A nanobody against the bacterial UPF0102 protein HY575_02460

The surface that the nanobody covered on its target, the bacterial UPF0102 protein HY575_02460, was a patch of strands and adjoining loops. It offered charged side chains, nonpolar ones and exposed backbone. All structures and binding outcomes described here were computed, not measured.

Target sequence: MSRRQEVAVAGEAAARAFLEARGLRVLASRFRALRGEIDLVAREGSTVVFVEVKTRRTATFGPPEGAVRAPKQRQIAKVAEAFLSASGLRGAPCRFDVVAVDLAAHPARVTWIRDAFPAEGLPLL

Starting nanobody: QVQLVESGGGLVQAEGSLRLSCLVSGDLFSDYSVGWYRQAPGKQREFVARINSVDSTWYADSVRGRFTISKDNSKKTLYLQMGSLQPEDTAVYYCRLQASRVYWGQGTQVTVSS

This is the structural model for those sequences.
Amino acid sequence: MSRRQEVAVAGEAAARAFLEARGLRVLASRFRALRGEIDLVAREGSTVVFVEVKTRRTATFGPPEGAVRAPKQRQIAKVAEAFLSASGLRGAPCRFDVVAVDLAAHPARVTWIRDAFPAEGLPLL
Amino acid sequence: QVQLVESGGGLVQAEGSLRLSCLVSGDLFSDYSVGWYRQAPGKQREFVARINSVDSTWYADSVRGRFTISKDNSKKTLYLQMGSLQPEDTAVYYCRLQASRVYWGQGTQVTVSS
């Protein structure tokens, strides 16, 4: 396993634990479809939450980055639609969150940005 | 538990302005996206504007540049400043909060006369 993969695995584990501690139920990790991937899929009540995990290992200043560029947003939306179809959850309310994990902090610092980019503005949702 | 109450609607002439408010009870306001939707008679409810917990905003194309969404976390109040109003903006305006479920207000009527 490469060092980059180790960082990604640690960040995703921290994000999963963070969300579960707050009552979300994780439905899938690294869900793949249409040559794309969603890091975590969770449920908060009746809402399906698609999560992009952003992990950094080096100390930096400023708030954790939450921005997801438009091509990535479109890719995530297509994979999310495939998930909803495959899981029988079409029509469920959904949103796209970012969880930023700073592994340089001790303990790791997690920032959760709910509704980080729009679902309604994407052509497939 | 969570209730959303809109106010500020009314009758206004074209090119006029109105400010809508939505008071949100409970503890969800600061952490979740809140927004405005509207429904004209005989039409489907449509998105107007939304603001998230870090103050990122999104607008429907039809209102961009004329409407401004904002919020005050200390007052648990969402606002919509509507300027340059036109008759086609006539609708019932609804406040919406999406958390573990979707919460809607009862709506406030906005009527724009020519």

Residues are numbered sequentially along each chain, not by an antibody scheme. At the start, the binder's first binding loop, CDR1, met target Glu44, Arg114 and Asp115. CDR2 lay along target Asp115 to Pro118, while CDR3 reached target Glu44, Ser46, Thr47, Pro93 and Cys94. Each round changed the template, meaning the best binder so far, and was judged against it.

Round 1 tried p.Ala99Ser; binding to the target held about steady, per the model. This CDR3 residue hydrogen-bonded to target Thr47 through its backbone, which alanine and serine could do equally well. The change was not kept.

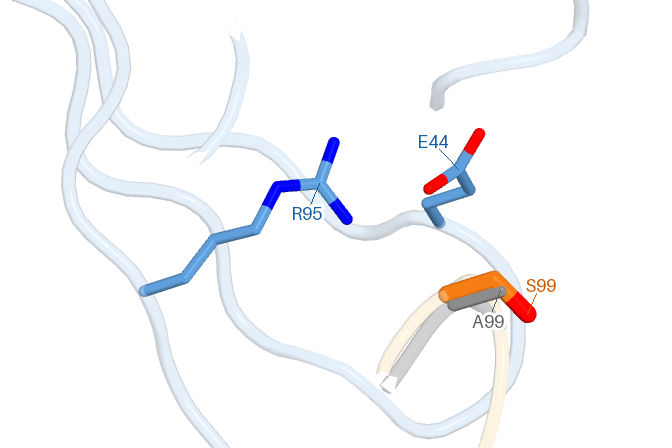
Binder p.Ala99Ser near target Glu44 and Arg95, with the old side chain in gray, the new one in orange and target residues in blue. Dashes in these pictures mark polar contacts in a single prediction; the text goes by what most predictions agree on, which may be fewer bonds.

In round 2, the predicted binding verdict on p.Tyr32Phe + p.Ser33Thr was much worse. In CDR1, Tyr32 had hydrogen-bonded to target Glu44, and Ser33 to target Asp115. Phenylalanine lacks tyrosine's hydroxyl, and threonine adds a methyl group that might crowd its partner. The variant could not be placed reliably on the target, so neither explanation could be checked, and the template stayed.

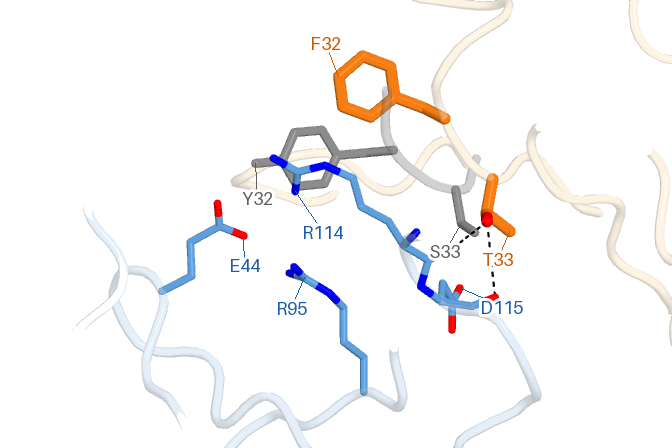
Binder p.Tyr32Phe + p.Ser33Thr with target Glu44, Arg95, Arg114 and Asp115.

Model output for p.Ser33Pro in round 3 was impaired binding. Proline rested against target Arg95 and Asp115 but could not supply serine's hydrogen bond to the aspartate. That loss may have mattered in this template, despite new packing elsewhere on target Leu124 and Leu125. Serine was retained.

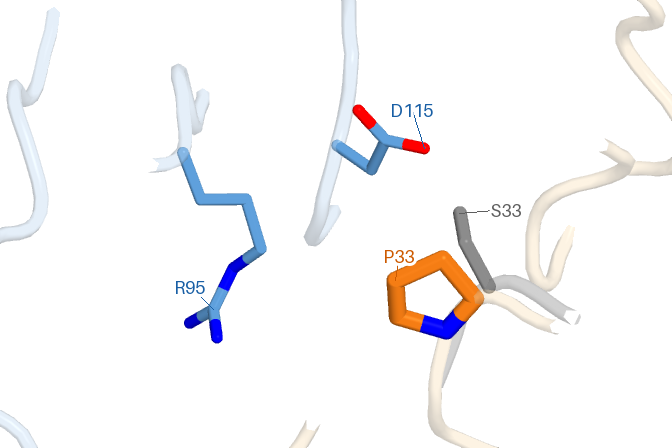
Binder p.Ser33Pro beside target Arg95 and Asp115.

The p.Tyr32Lys + p.Trp58Phe variant of round 4 was predicted to bind far worse. Binder Tyr32 had lain against target Glu44 and Arg114, and Trp58 in CDR2 had covered target Ala116, Phe117 and Pro118. A positive charge near the arginine or a smaller ring over the loop could each have hurt, but no dependable structure emerged. Both changes were dropped.

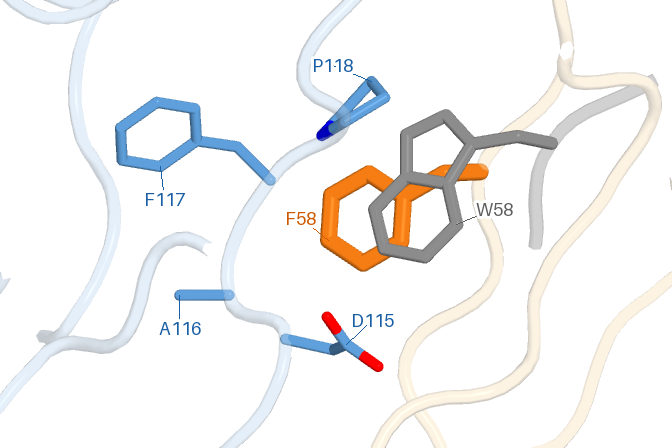
Binder p.Trp58Phe with target Asp115, Ala116, Phe117 and Pro118.

Against the target, round 5's p.Ala99Ser + p.Ser100His variant performed better than the template in the model. Binder Ser99 kept its backbone bond to target Thr47. His100 still touched target Glu44 and bonded to Ser46, but lost the bonds its predecessor had made to Thr47. Since p.Ala99Ser alone had been neutral, histidine probably made the difference, although the contacts did not show how. Both changes entered the template.

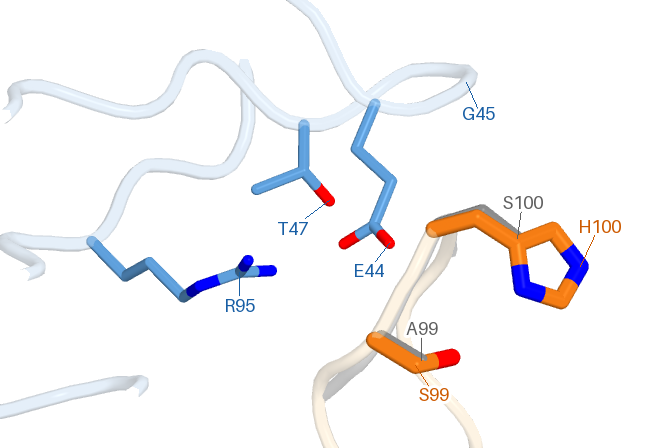
Binder p.Ala99Ser + p.Ser100His near target Glu44, Gly45, Thr47 and Arg95.

Round 6 tried p.Ser33Pro + p.Gln98Leu; predicted binding rose. In CDR3, glutamine's hydrogen bond to the backbone of target Cys94 gave way to leucine packing against target Thr47 and Arg95, whose side chains both offer some nonpolar surface. Binder Pro33 touched target Asp115 without a hydrogen bond, and binder Asn52 also settled against that aspartate. Proline's earlier showing made leucine the likelier contributor. The pair was carried forward.

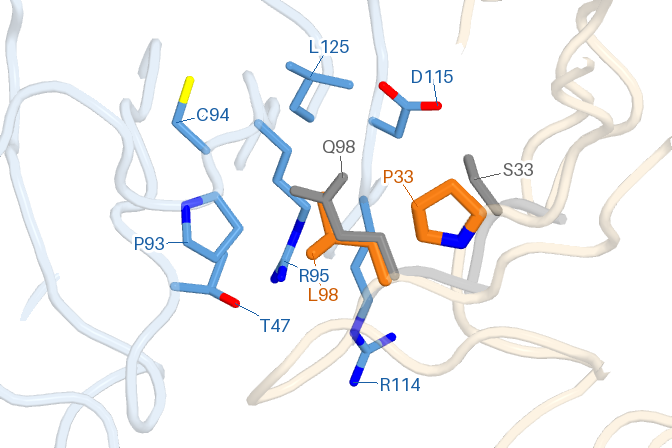
Binder p.Ser33Pro + p.Gln98Leu with target Thr47, Cys94, Arg95 and Asp115.

In round 7, the computed binding verdict on p.Pro33Ser was roughly steady. Serine regained its hydrogen bond to target Asp115, while binder Tyr32 lost one to target Arg114, perhaps an even trade. With the two residues about interchangeable here, the previous gain appeared to belong to binder Leu98. The template kept Pro33.

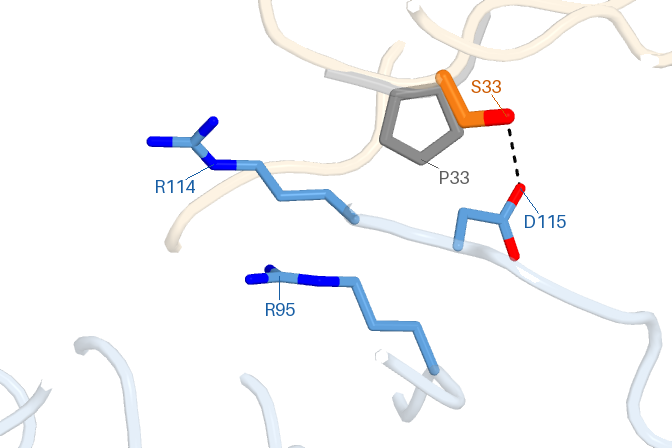
Binder p.Pro33Ser beside target Arg95, Arg114 and Asp115.

Model output for p.Pro33Gly + p.Leu98Gly in round 8 was severely impaired binding. Without side chains, both positions merely grazed the target, giving up their packing against its Asp115, Thr47 and Arg95. Binder Tyr32 and His100 lost contacts too, suggesting that empty space or looser loops disturbed the neighbors. The variant was discarded.

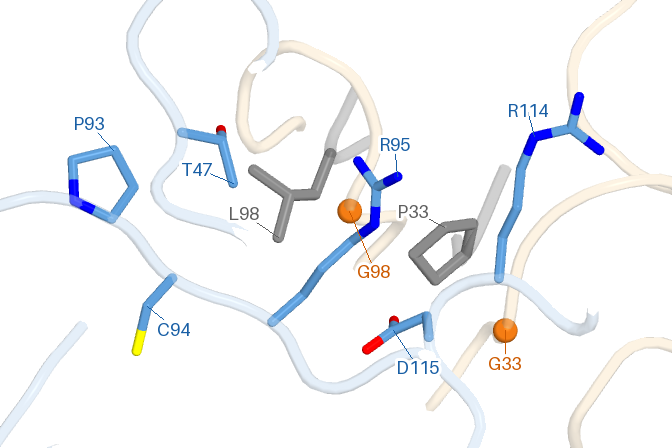
Binder p.Pro33Gly + p.Leu98Gly with target Thr47, Pro93, Arg95 and Asp115.

The p.Leu98Glu + p.Val102Met variant of round 9 was expected to bind much worse. It put a charge where binder Leu98 had packed, and a longer side chain at a CDR3 position that had originally touched target Pro93. Burying a carboxylate is costly, but with no trustworthy placement the cause remained open. The template stood.

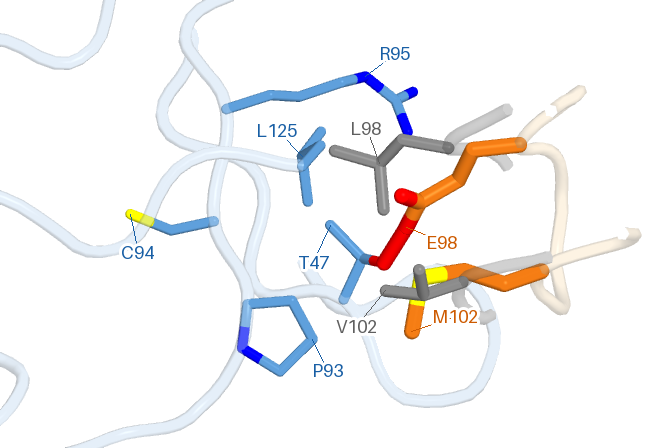
Binder p.Leu98Glu + p.Val102Met near target Thr47, Pro93, Arg95 and Leu125.

Against the target, round 10's p.Ser53Glu + p.Trp58Val variant was predicted to perform far worse than the template. In CDR2, Glu53 turned a glancing contact with target Arg114 into a salt bridge and a hydrogen bond to its backbone. Val58, however, reached only target Pro118, whereas tryptophan had spanned Asp115 to Pro118. The lost cover probably outweighed the new charge pair, and neither change was kept.

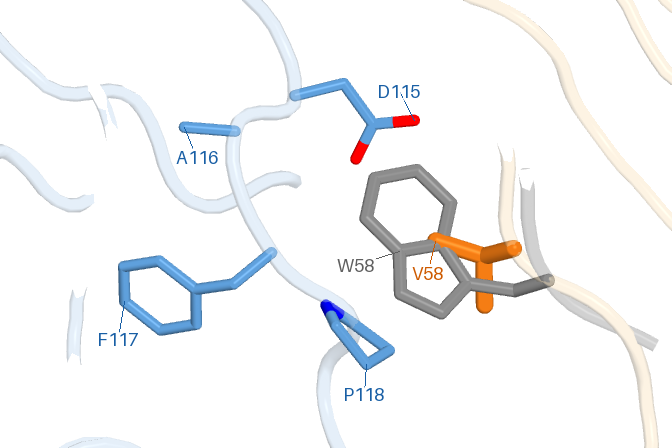
Binder p.Trp58Val with target Asp115, Ala116, Phe117 and Pro118.

Round 11 tried p.Asn52Tyr + p.Leu98Tyr; binding dropped sharply, per the model. Binder Asn52 had hydrogen-bonded to the backbone of target Asp115, and Leu98 had fitted against target Thr47 and Arg95. Either site may have lacked room for a large ring, though the variant's position on the target was too uncertain to tell. The template was unchanged.

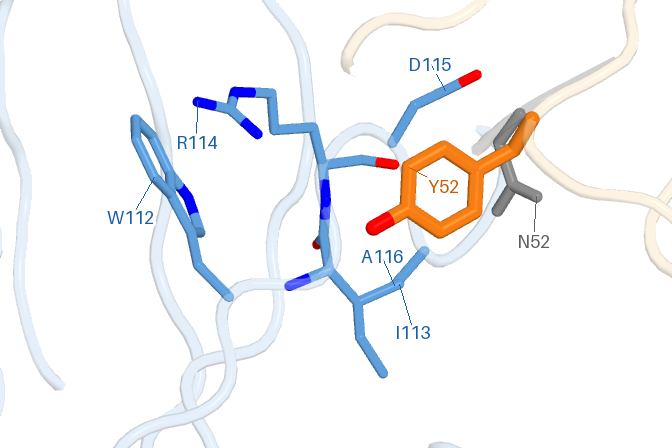
Binder p.Asn52Tyr, laid onto the earlier design's pose, near target Trp112 to Ala116.

In round 12, the predicted binding verdict on p.Tyr32Phe + p.Ser53Lys was much worse. Phenylalanine removed the hydroxyl of binder Tyr32, which had hydrogen-bonded to target Glu44 and Arg114, and lysine brought a positive charge toward that same arginine. Either could have been responsible, and no reliable complex was obtained. The pair was set aside.

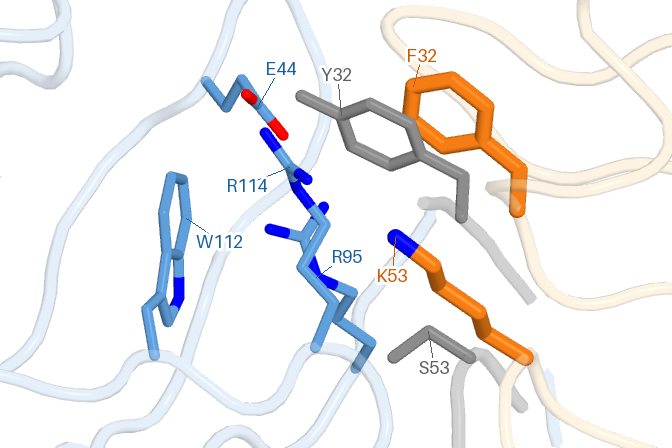
Binder p.Tyr32Phe + p.Ser53Lys with target Glu44, Arg95, Trp112 and Arg114.

Model output for p.Arg96Phe in round 13 was improved binding. The CDR3 arginine had only brushed target Leu125, whereas phenylalanine packed against both Leu124 and Leu125. Binder Leu98 exchanged target Arg95 for Pro93 and Leu124, and binder Arg50 also reached Leu124. The ring apparently helped form a hydrophobic cluster that a charged side chain had suited poorly. This variant became the template.

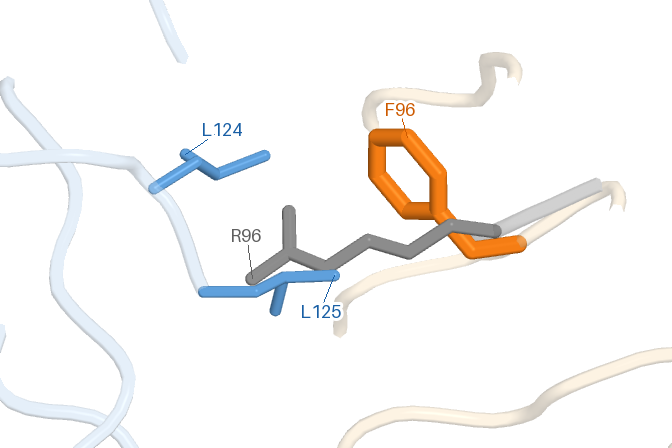
Binder p.Arg96Phe beside target Leu124 and Leu125.

The p.Tyr32Lys + p.Pro33Ser variant of round 14 was computed to bind far worse. Binder Lys32 lost tyrosine's hydrogen bonds to target Glu44 and Arg114 and sat close to the arginine's like charge. Binder Ser33 again bonded to target Asp115. Because that reversion had been neutral in round 7, lysine was the likelier cause. The template remained.

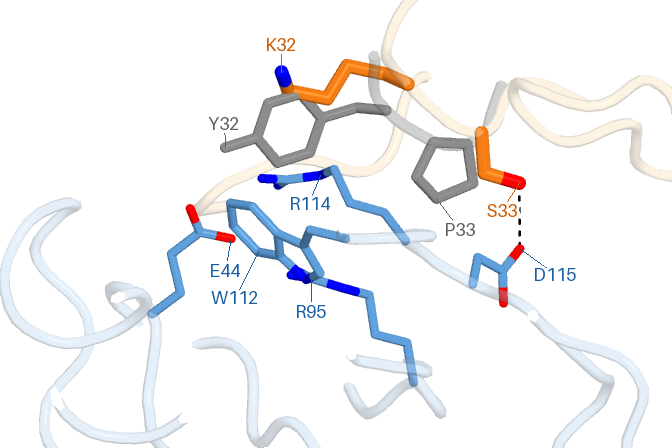
Binder p.Tyr32Lys + p.Pro33Ser with target Glu44, Arg114 and Asp115.

Against the target, round 15's p.Pro33Asn + p.Leu98Phe variant performed far worse than the template in the model. Binder Pro33 had rested on target Asp115, and Leu98 had nestled among target Thr47, Pro93, Leu124 and Leu125. A rigid ring may have fitted that space badly, but there was no credible structure and asparagine could not be excluded. Neither change was adopted.

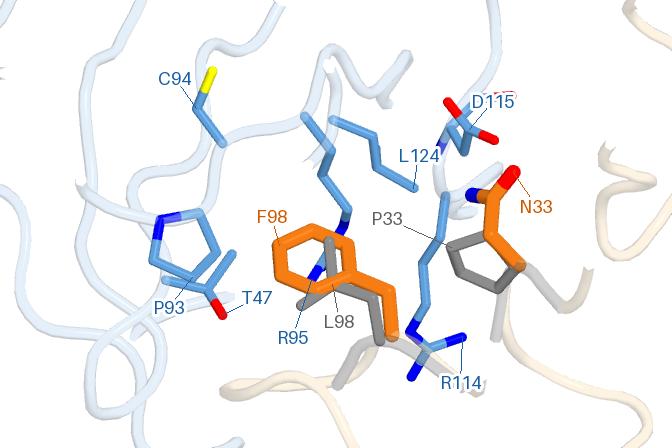
Binder p.Pro33Asn + p.Leu98Phe, laid onto the earlier design's pose, near target Thr47, Pro93, Asp115 and Leu124.

Round 16 tried p.Leu98Gly; predicted binding fell steeply. Glycine gave up leucine's packing and only skimmed target Arg95, while binder Phe96 lost target Leu125 and binder Asp31 lost its backbone bond to target Arg114. This single change suggested that leucine both filled space and steadied other contacts. Leucine stayed.

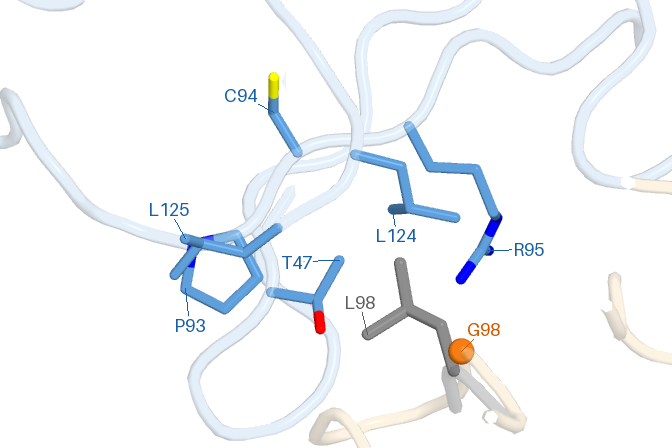
Binder p.Leu98Gly with target Thr47, Pro93, Arg95, Leu124 and Leu125.

The best design overall came from round 13 and carried p.Ser33Pro + p.Arg96Phe + p.Gln98Leu + p.Ala99Ser + p.Ser100His. It was predicted to bind far better than the starting nanobody, with a confidently modelled interface.

Final nanobody: QVQLVESGGGLVQAEGSLRLSCLVSGDLFSDYPVGWYRQAPGKQREFVARINSVDSTWYADSVRGRFTISKDNSKKTLYLQMGSLQPEDTAVYYCFLLSHRVYWGQGTQVTVSS

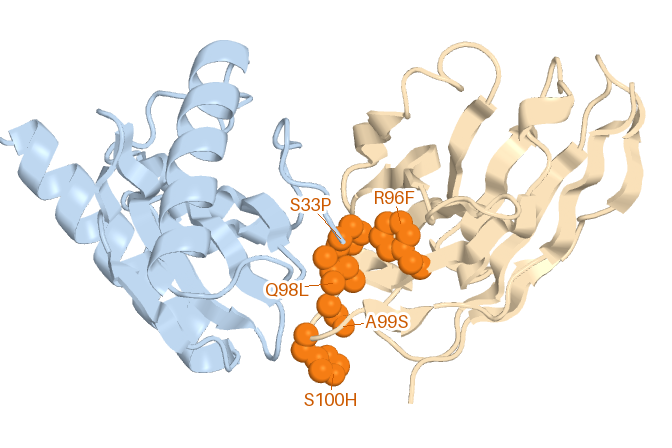
The whole final complex, with the target in pale blue, the binder in pale orange and side chains that differ from the start as orange spheres.

The predictions favored a binder with nonpolar CDR3 side chains facing target Thr47, Pro93, Leu124 and Leu125: phenylalanine at 96 and leucine at 98 had the clearest support. Binder positions 99 and 100 bonded through their backbones, with histidine apparently preferred at 100. Position 33 accepted proline or serine once Leu98 was present.

Around target Glu44 and Arg114 to Pro118, the predictions favored keeping the binder's Tyr32 with its hydroxyl, compact Asn52 and broad Trp58, although these were only ever changed in pairs. Binder Arg50 supplied a salt bridge to target Asp115 and was never varied. The choices to avoid were glycine at 98 and, less certainly, charged or aromatic residues there, a smaller side chain at 58, and lysine near target Arg114.